Scientist: This site on ORF079 mixes leucines and a tyrosine with lysines and exposed backbone. How does a binder cover the greasy parts while satisfying the polar ones? Here are the target and a 92-residue minibinder to start from.

Target: MPEDFKEFSVKVWRTNSNMTQQDVADKLGVTKQSVIRWEKDSTELKGLQLYALAKLFNTEVDYIKAKKI

Starting binder: QLSVGGLTLKDTPETRKILKELYRVFIYGPEDPKEAQKEFAKIANELLKLNGPKRRIDPDIKKSADLFFKIIQLAARVMKESGEMPLPDENQ

Backbone model:
Amino acid sequence: MPEDFKEFSVKVWRTNSNMTQQDVADKLGVTKQSVIRWEKDSTELKGLQLYALAKLFNTEVDYIKAKKI
Amino acid sequence: QLSVGGLTLKDTPETRKILKELYRVFIYGPEDPKEAQKEFAKIANELLKLNGPKRRIDPDIKKSADLFFKIIQLAARVMKESGEMPLPDENQ
Repeated sequence: MPEDFKEFSVKVWRTNSNMTQQDVADKLGVTKQSVIRWEKDSTELKGLQLYALAKLFNTEVDYIKAKKI
Repeated sequence: QLSVGGLTLKDTPETRKILKELYRVFIYGPEDPKEAQKEFAKIANELLKLNGPKRRIDPDIKKSADLFFKIIQLAARVMKESGEMPLPDENQ
């Protein structure tokens, strides 16, 4: 990364946004279990899911801890 | 009609088919966010073209994010109604 950055887990972004796991699930049209799974293991995130989370949290994909690269 | 928020699409078999495809891209699509976004946008533009030229993904501002989420919500609804909503790896 060419700039200063700090990445946070999905859980940190969600809690900082004052959202429950169900709130995220409802917004994205997925099950709560999917959100729980993403928080436990970020390698479960597909690219569009990561993009959706970035948009939901008003951030960039680079600032969310997910599969490296 | 298929509606969420200010987005309304014609309720046709073709529209439902495209929405299901968009949902599958959302769930099973590429791991690379850039490739996934390209694939989604390509299919989403087909959906919007089918539903008339006044429906498009807004490239500006937060309105693009709102349209994106509305399409995903409609896609999820169509998948649930069709009984084709596979749980990715069960409900666990």

Colleague: Every structure and binding effect here is computed, and none is measured. In the starting model, binder F26, F40, F68 and F69 cover a patch that includes target L28, L48, Y51 and A52, while binder E31 pairs with target K67. All edits are to the binder, and each variant is compared with the working design, the best so far.

Scientist: Does the Y23I and Q73A variant retain, exceed or fall short of the starting design's binding?

Colleague: It is predicted to fall far short. In the first and third helices, Y23 and Q73 hydrogen-bond to the backbone of target G29 and K27, respectively. Neither replacement side chain can do that, and no reliable pose emerges. Either edit could be responsible.

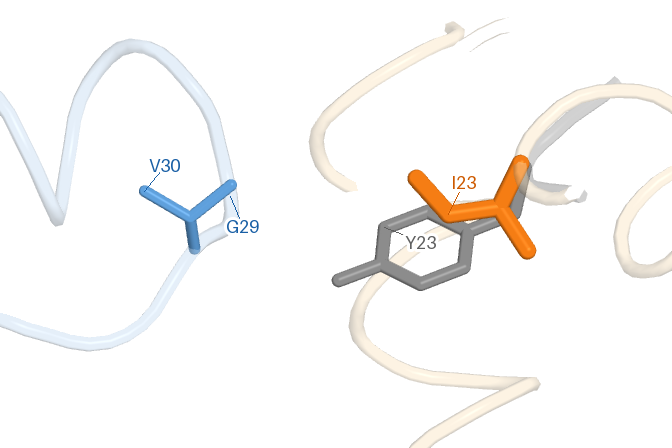
Y23I near target G29 and V30, with the old side chain gray, the new one orange and target residues blue. The close-ups each come from a single predicted structure, whose polar contacts are dashed; the text counts only contacts that most of the models share.

Scientist: Is binding lower or higher after F26Q and N91Q?

Colleague: Much lower, by prediction, with no convincing placement of the binder. F26, in the first helix, lies against target L48, Q49 and A52, while N91 in the tail has no lasting contact. Losing the ring is the likelier cause.

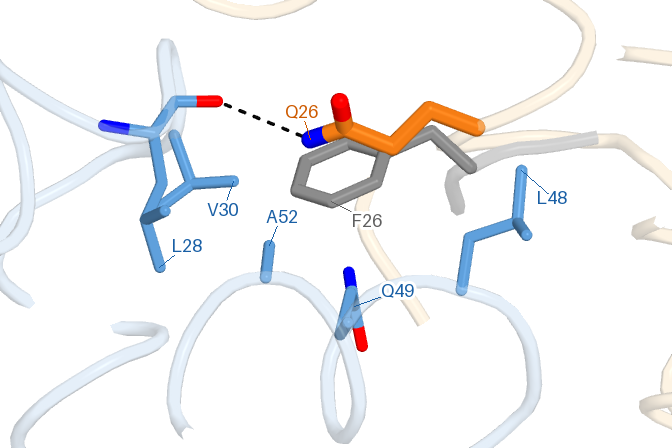
F26Q beside target L48, Q49 and A52.

Scientist: Would F26Y with Q37E make the binder better?

Colleague: Probably, yes, and this becomes the working design. Y26 stays against target L48 and Q49, adds L28 and V30, and hydrogen-bonds to the L28 backbone. E37, in the second helix, rests on target Y51 as glutamine did. Tyrosine plausibly suits a greasy spot with a polar edge, though the edits share the credit.

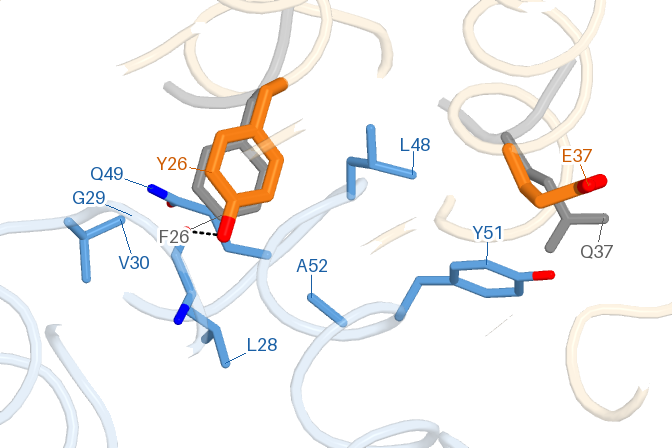
F26Y and Q37E with target L28, V30, L48, Q49 and Y51.

Scientist: Do E31I and D89P bring about stronger binding?

Colleague: No, predicted binding weakens. Loop residue E31 touches target K46, bonds backbone to backbone with G47 and forms a salt bridge with K67. Uncharged isoleucine only grazes that area. In the tail, proline gives up D89's hydrogen bond with target R37, so both losses may count.

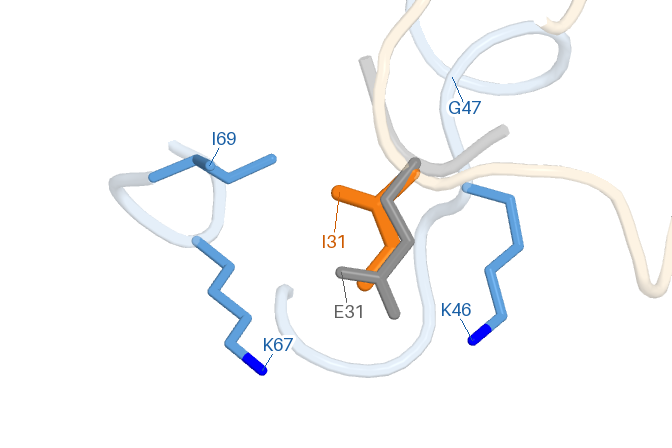
E31I near target K46, G47 and K67.

Scientist: Consider Y26K with A36F. Does it raise, lower or preserve binding?

Colleague: It lowers predicted binding sharply, leaving no dependable pose. Lysine replaces the ring at 26 with a flexible, charged chain. A36, in the second helix, sits close against target G47 and L48, where phenylalanine may not fit.

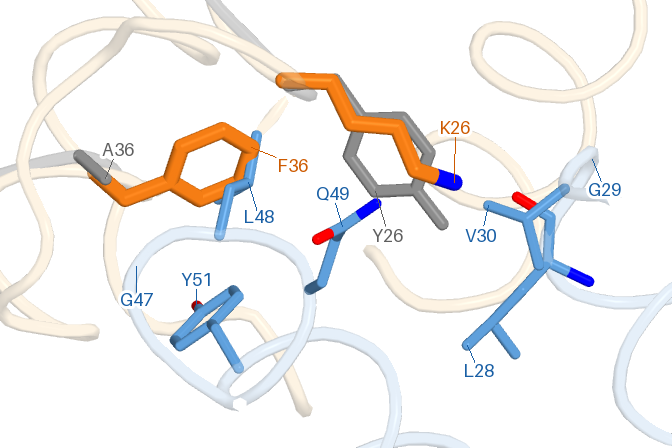
Y26K and A36F laid onto the earlier design's pose, near target L28, G47 and L48.

Scientist: Does the P33D and I61L variant retain, exceed or fall short of the working design's binding?

Colleague: It falls far short in the predictions. P33, in the second helix, meets target L50, but aspartate just brushes G47, and binder E31 loses its salt bridge. Loop residue L61 gains target Y51, evidently without compensating. Charge probably suits position 33 poorly.

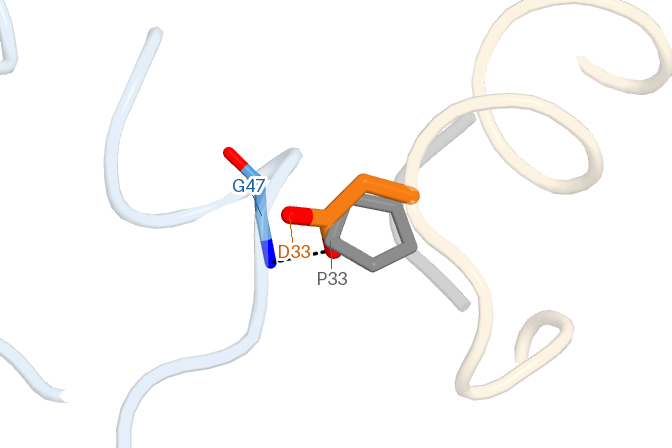
P33D near target G47, with the old binder laid onto the new pose.

Scientist: Is binding lower or higher after I72Y and E90Q?

Colleague: Far lower, as modelled, and the pose becomes uncertain. I72, in the third helix, lightly touches target L28 and G29, where tyrosine might be crowded. The tail edit also alters E90, which hydrogen-bonds to target T31 and S34.

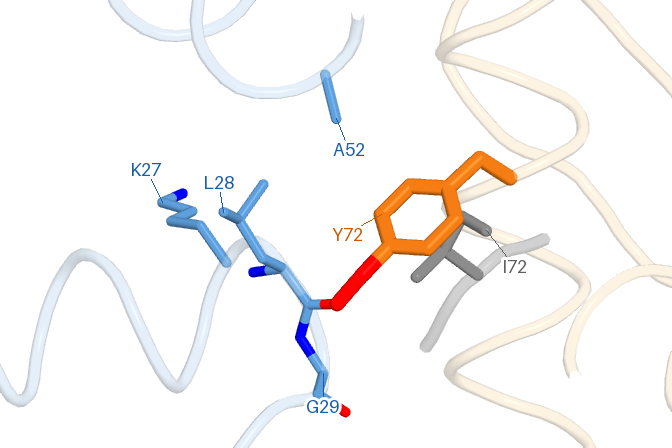
I72Y beside target L28 and G29.

Scientist: Would Y23F with V25L make the binder better?

Colleague: Probably, yes, so both edits join the working design. F23 gives up the hydrogen bond to target G29 and only skims it, while L25, also in the first helix, just reaches target L48. Further off, binder K62 and A65 engage target K55. The edited residues' own contacts hardly explain the gain, but the G29 bond appears dispensable.

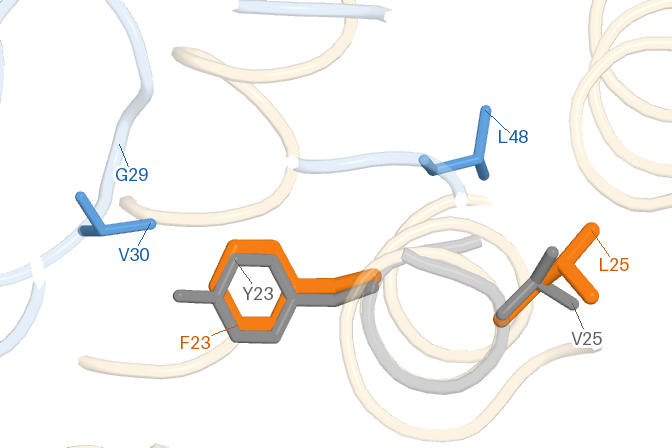
Y23F and V25L near target G29, V30 and L48.

Scientist: Do E31K and D32Y bring about stronger binding?

Colleague: No, computed binding weakens greatly. K31 trades glutamate's contacts with target K46, G47 and K67 for a hydrogen bond to the T43 backbone. Its loop neighbour Y32 settles on target I69. A positive charge near those lysines is probably unwelcome.

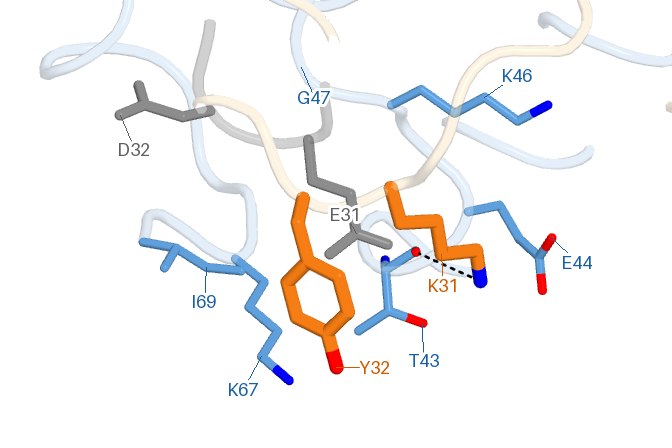
E31K and D32Y with target T43, K46, K67 and I69.

Scientist: Consider Y26F with E90L. Does it raise, lower or preserve binding?

Colleague: It lowers modelled binding a great deal. F26 keeps target L48 and Q49 but loses V30 and, lacking the hydroxyl, the L28 hydrogen bond. Binder E31 also loses contacts. Position 90 hardly touches the target before or after, though its edit may still contribute.

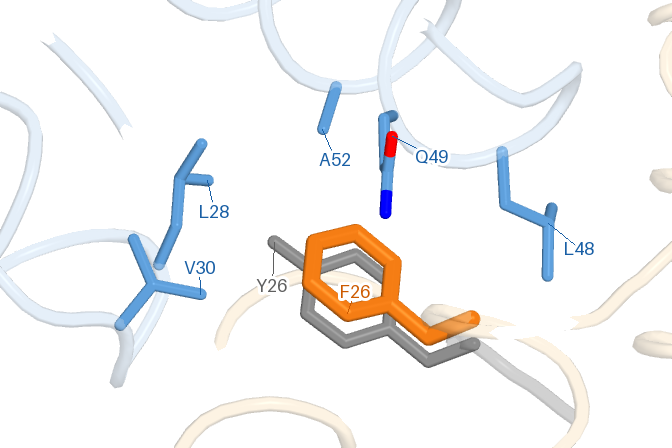
Y26F among target L28, V30, L48 and Q49.

Scientist: Does the F68L and D89Q variant retain, exceed or fall short of the working design's binding?

Colleague: It is expected to fall far short. F68, in the third helix, spans target L48, Y51, A52 and K55, and the smaller leucine misses L48. Q89 loses a faint touch on target T31. Reduced coverage at 68 seems the likelier explanation.

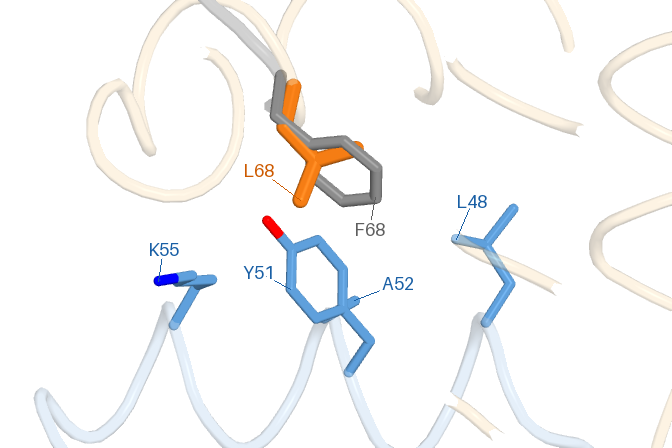
F68L against target L48, Y51, A52 and K55.

Scientist: Is binding lower or higher after F40W and F68H?

Colleague: Much lower, in the model. W40, in the second helix, meets target L48 as phenylalanine did. H68 keeps target Y51 and K55 but lets go of L48 and A52. A smaller, polar ring probably covers those nonpolar residues poorly, although tryptophan's bulk could matter too.

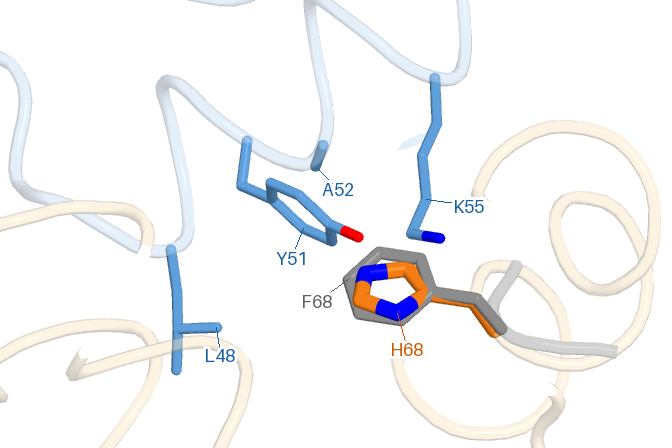
F68H against target L48, Y51, A52 and K55.

Scientist: Would Y26F with S64N make the binder better?

Colleague: Probably not; it looks worse. Loop position 64 has no settled target contact either way. F26 picks up target A52 and a backbone bond to Q49, but loses V30 and the L28 hydrogen bond, which points toward the missing hydroxyl.

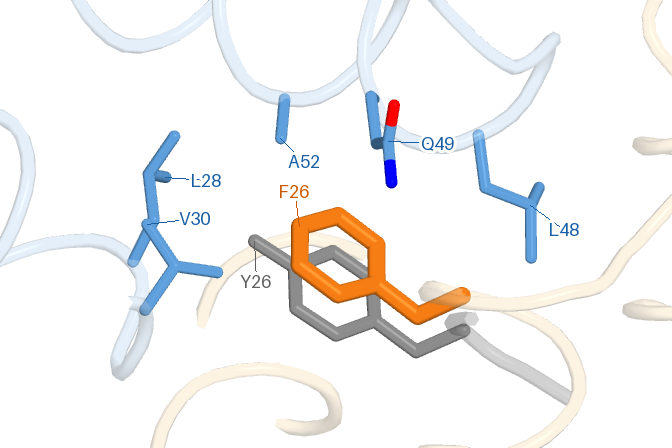
Y26F with target L28, V30, Q49 and A52.

Scientist: Do D32H and I61E bring about stronger binding?

Colleague: No, predicted binding drops steeply. H32 still skims target G47 but leaves I69, E61 loses isoleucine's light touch on target K55, and binder K62 loses its bond to K55. Such small contact changes leave the size of the drop unexplained.

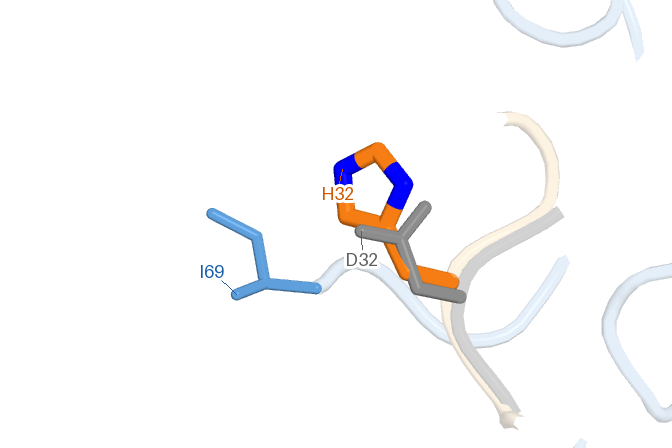
D32H near target I69.

Scientist: Consider F23R with A65F. Does it raise, lower or preserve binding?

Colleague: It lowers computed binding markedly. R23 restores a hydrogen bond to the target G29 backbone, and F65, in the third helix, meets target K55 as alanine did. However, binder Y26 and E31 both shed contacts, suggesting that the larger side chains shift the fit.

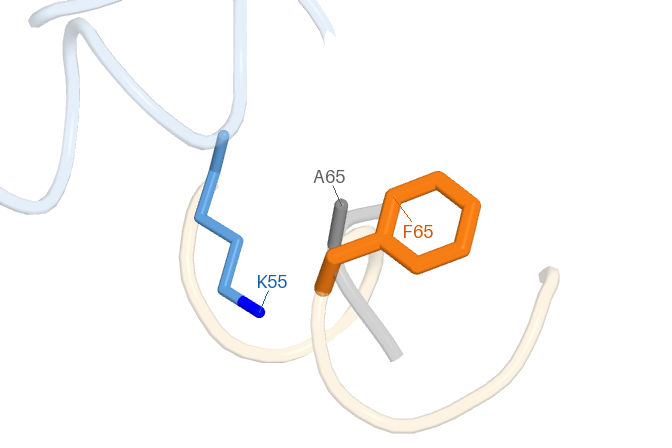
A65F beside target K55.

Scientist: Does the A36H and F68I variant retain, exceed or fall short of the working design's binding?

Colleague: By prediction it falls far short, with no trustworthy pose. Histidine adds bulk where A36 nestles against target G47 and L48, and isoleucine removes the ring spanning target L48 to K55. Either could unseat the binder.

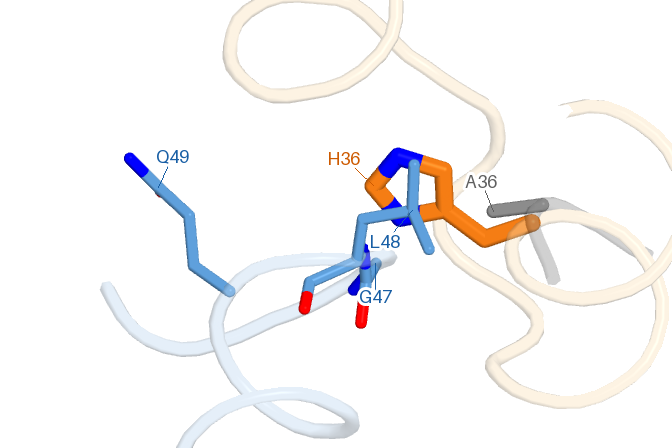
A36H laid onto the earlier design's pose, near target G47, L48 and Q49.

Scientist: Is binding lower or higher after I27V and E31D?

Colleague: Far lower, as computed. Position 27, in the first helix, stays marginal, near target Q49. D31 keeps the charge but pairs with target K46 instead of K67 and loses the G47 bond. Glutamate's extra length may therefore matter.

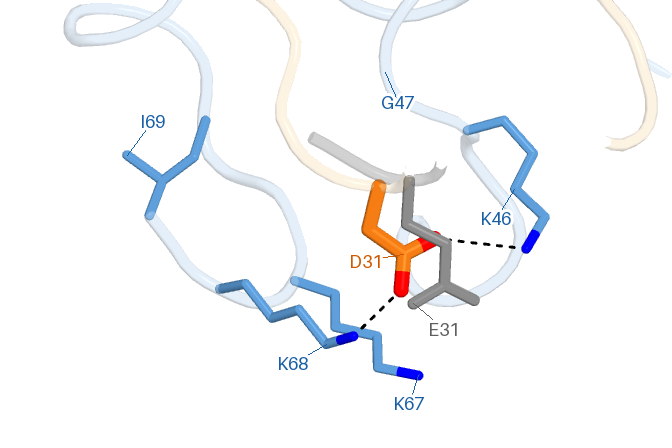
E31D near target K46, G47 and K67.

Scientist: Would P33I with E37M make the binder better?

Colleague: Probably not; it looks much worse. I33 keeps proline's contact with target V61 but swaps L50 for G47, while M37 leaves target Y51 and scarcely reaches L48. Nonpolar character alone seems insufficient here.

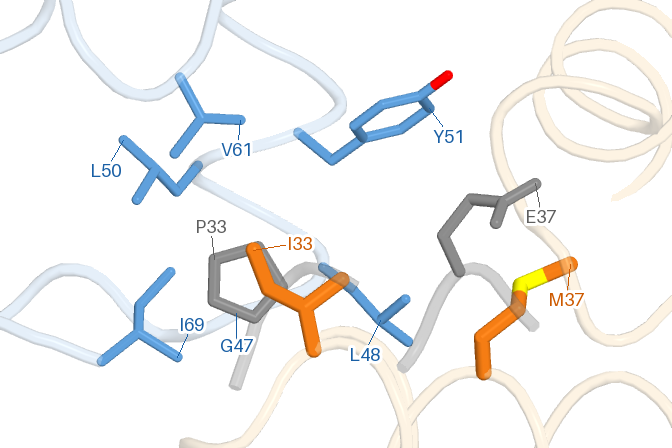
P33I and E37M with target G47, L50, Y51 and V61.

Scientist: Do Y26F and I61V bring about stronger binding?

Colleague: No, modelled binding weakens. F26 lies against target L28, V30, L48 and Q49, yet lacks the L28 hydrogen bond, and binder E31 again slips off target K46 and K67. V61 loses its predecessor's touch on target K55. Every Y26F pairing fares worse, which supports the hydroxyl without isolating it.

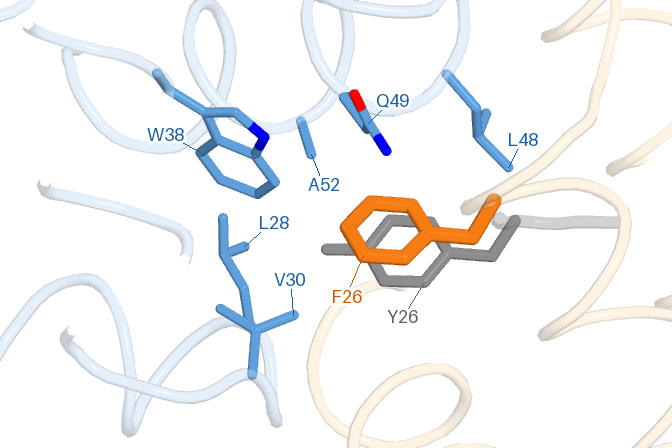
Y26F beside target L28, V30, L48 and Q49.

Scientist: Which design comes out best overall?

Colleague: The one carrying Y23F, V25L, F26Y and Q37E. It is predicted to bind far better than the start, with a confidently modelled interface.

Final binder: QLSVGGLTLKDTPETRKILKELFRLYIYGPEDPKEAEKEFAKIANELLKLNGPKRRIDPDIKKSADLFFKIIQLAARVMKESGEMPLPDENQ

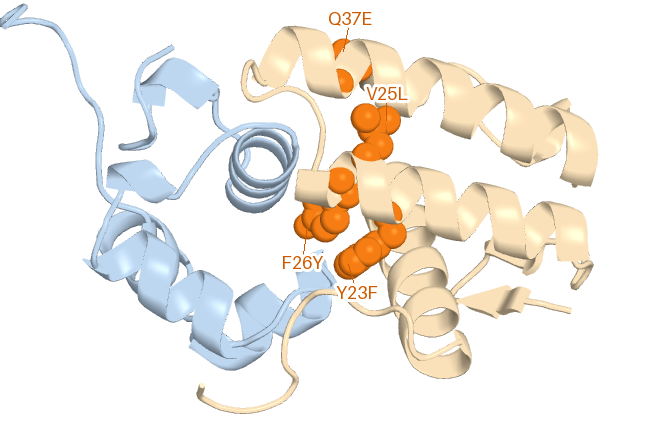
The final complex, with the target pale blue, the binder pale orange and side chains that differ from the start as orange spheres.

Scientist: What does this target want from a binder?

Colleague: The predictions favor an aromatic cover over target L48 and its neighbours: phenylalanine at binder 68, and tyrosine at 26, which also bonds to the target L28 backbone. At the edge, they favor glutamate at 31 reaching target K67, proline at 33 against target L50 and V61, and small alanine at 36. Binder F40, F69 and Q73 also carry the modelled interface, along with E37 on target Y51 and K62 and A65 on target K55, though their individual worth is unresolved.

Because the edits come in pairs, the cautions are inferences. The predictions argue against removing the ring at 26, shrinking 68, adding bulk at 36, and shortening, neutralizing or reversing the charged side chain at 31. They also discourage gaining a new contact at the expense of those that seat the binder.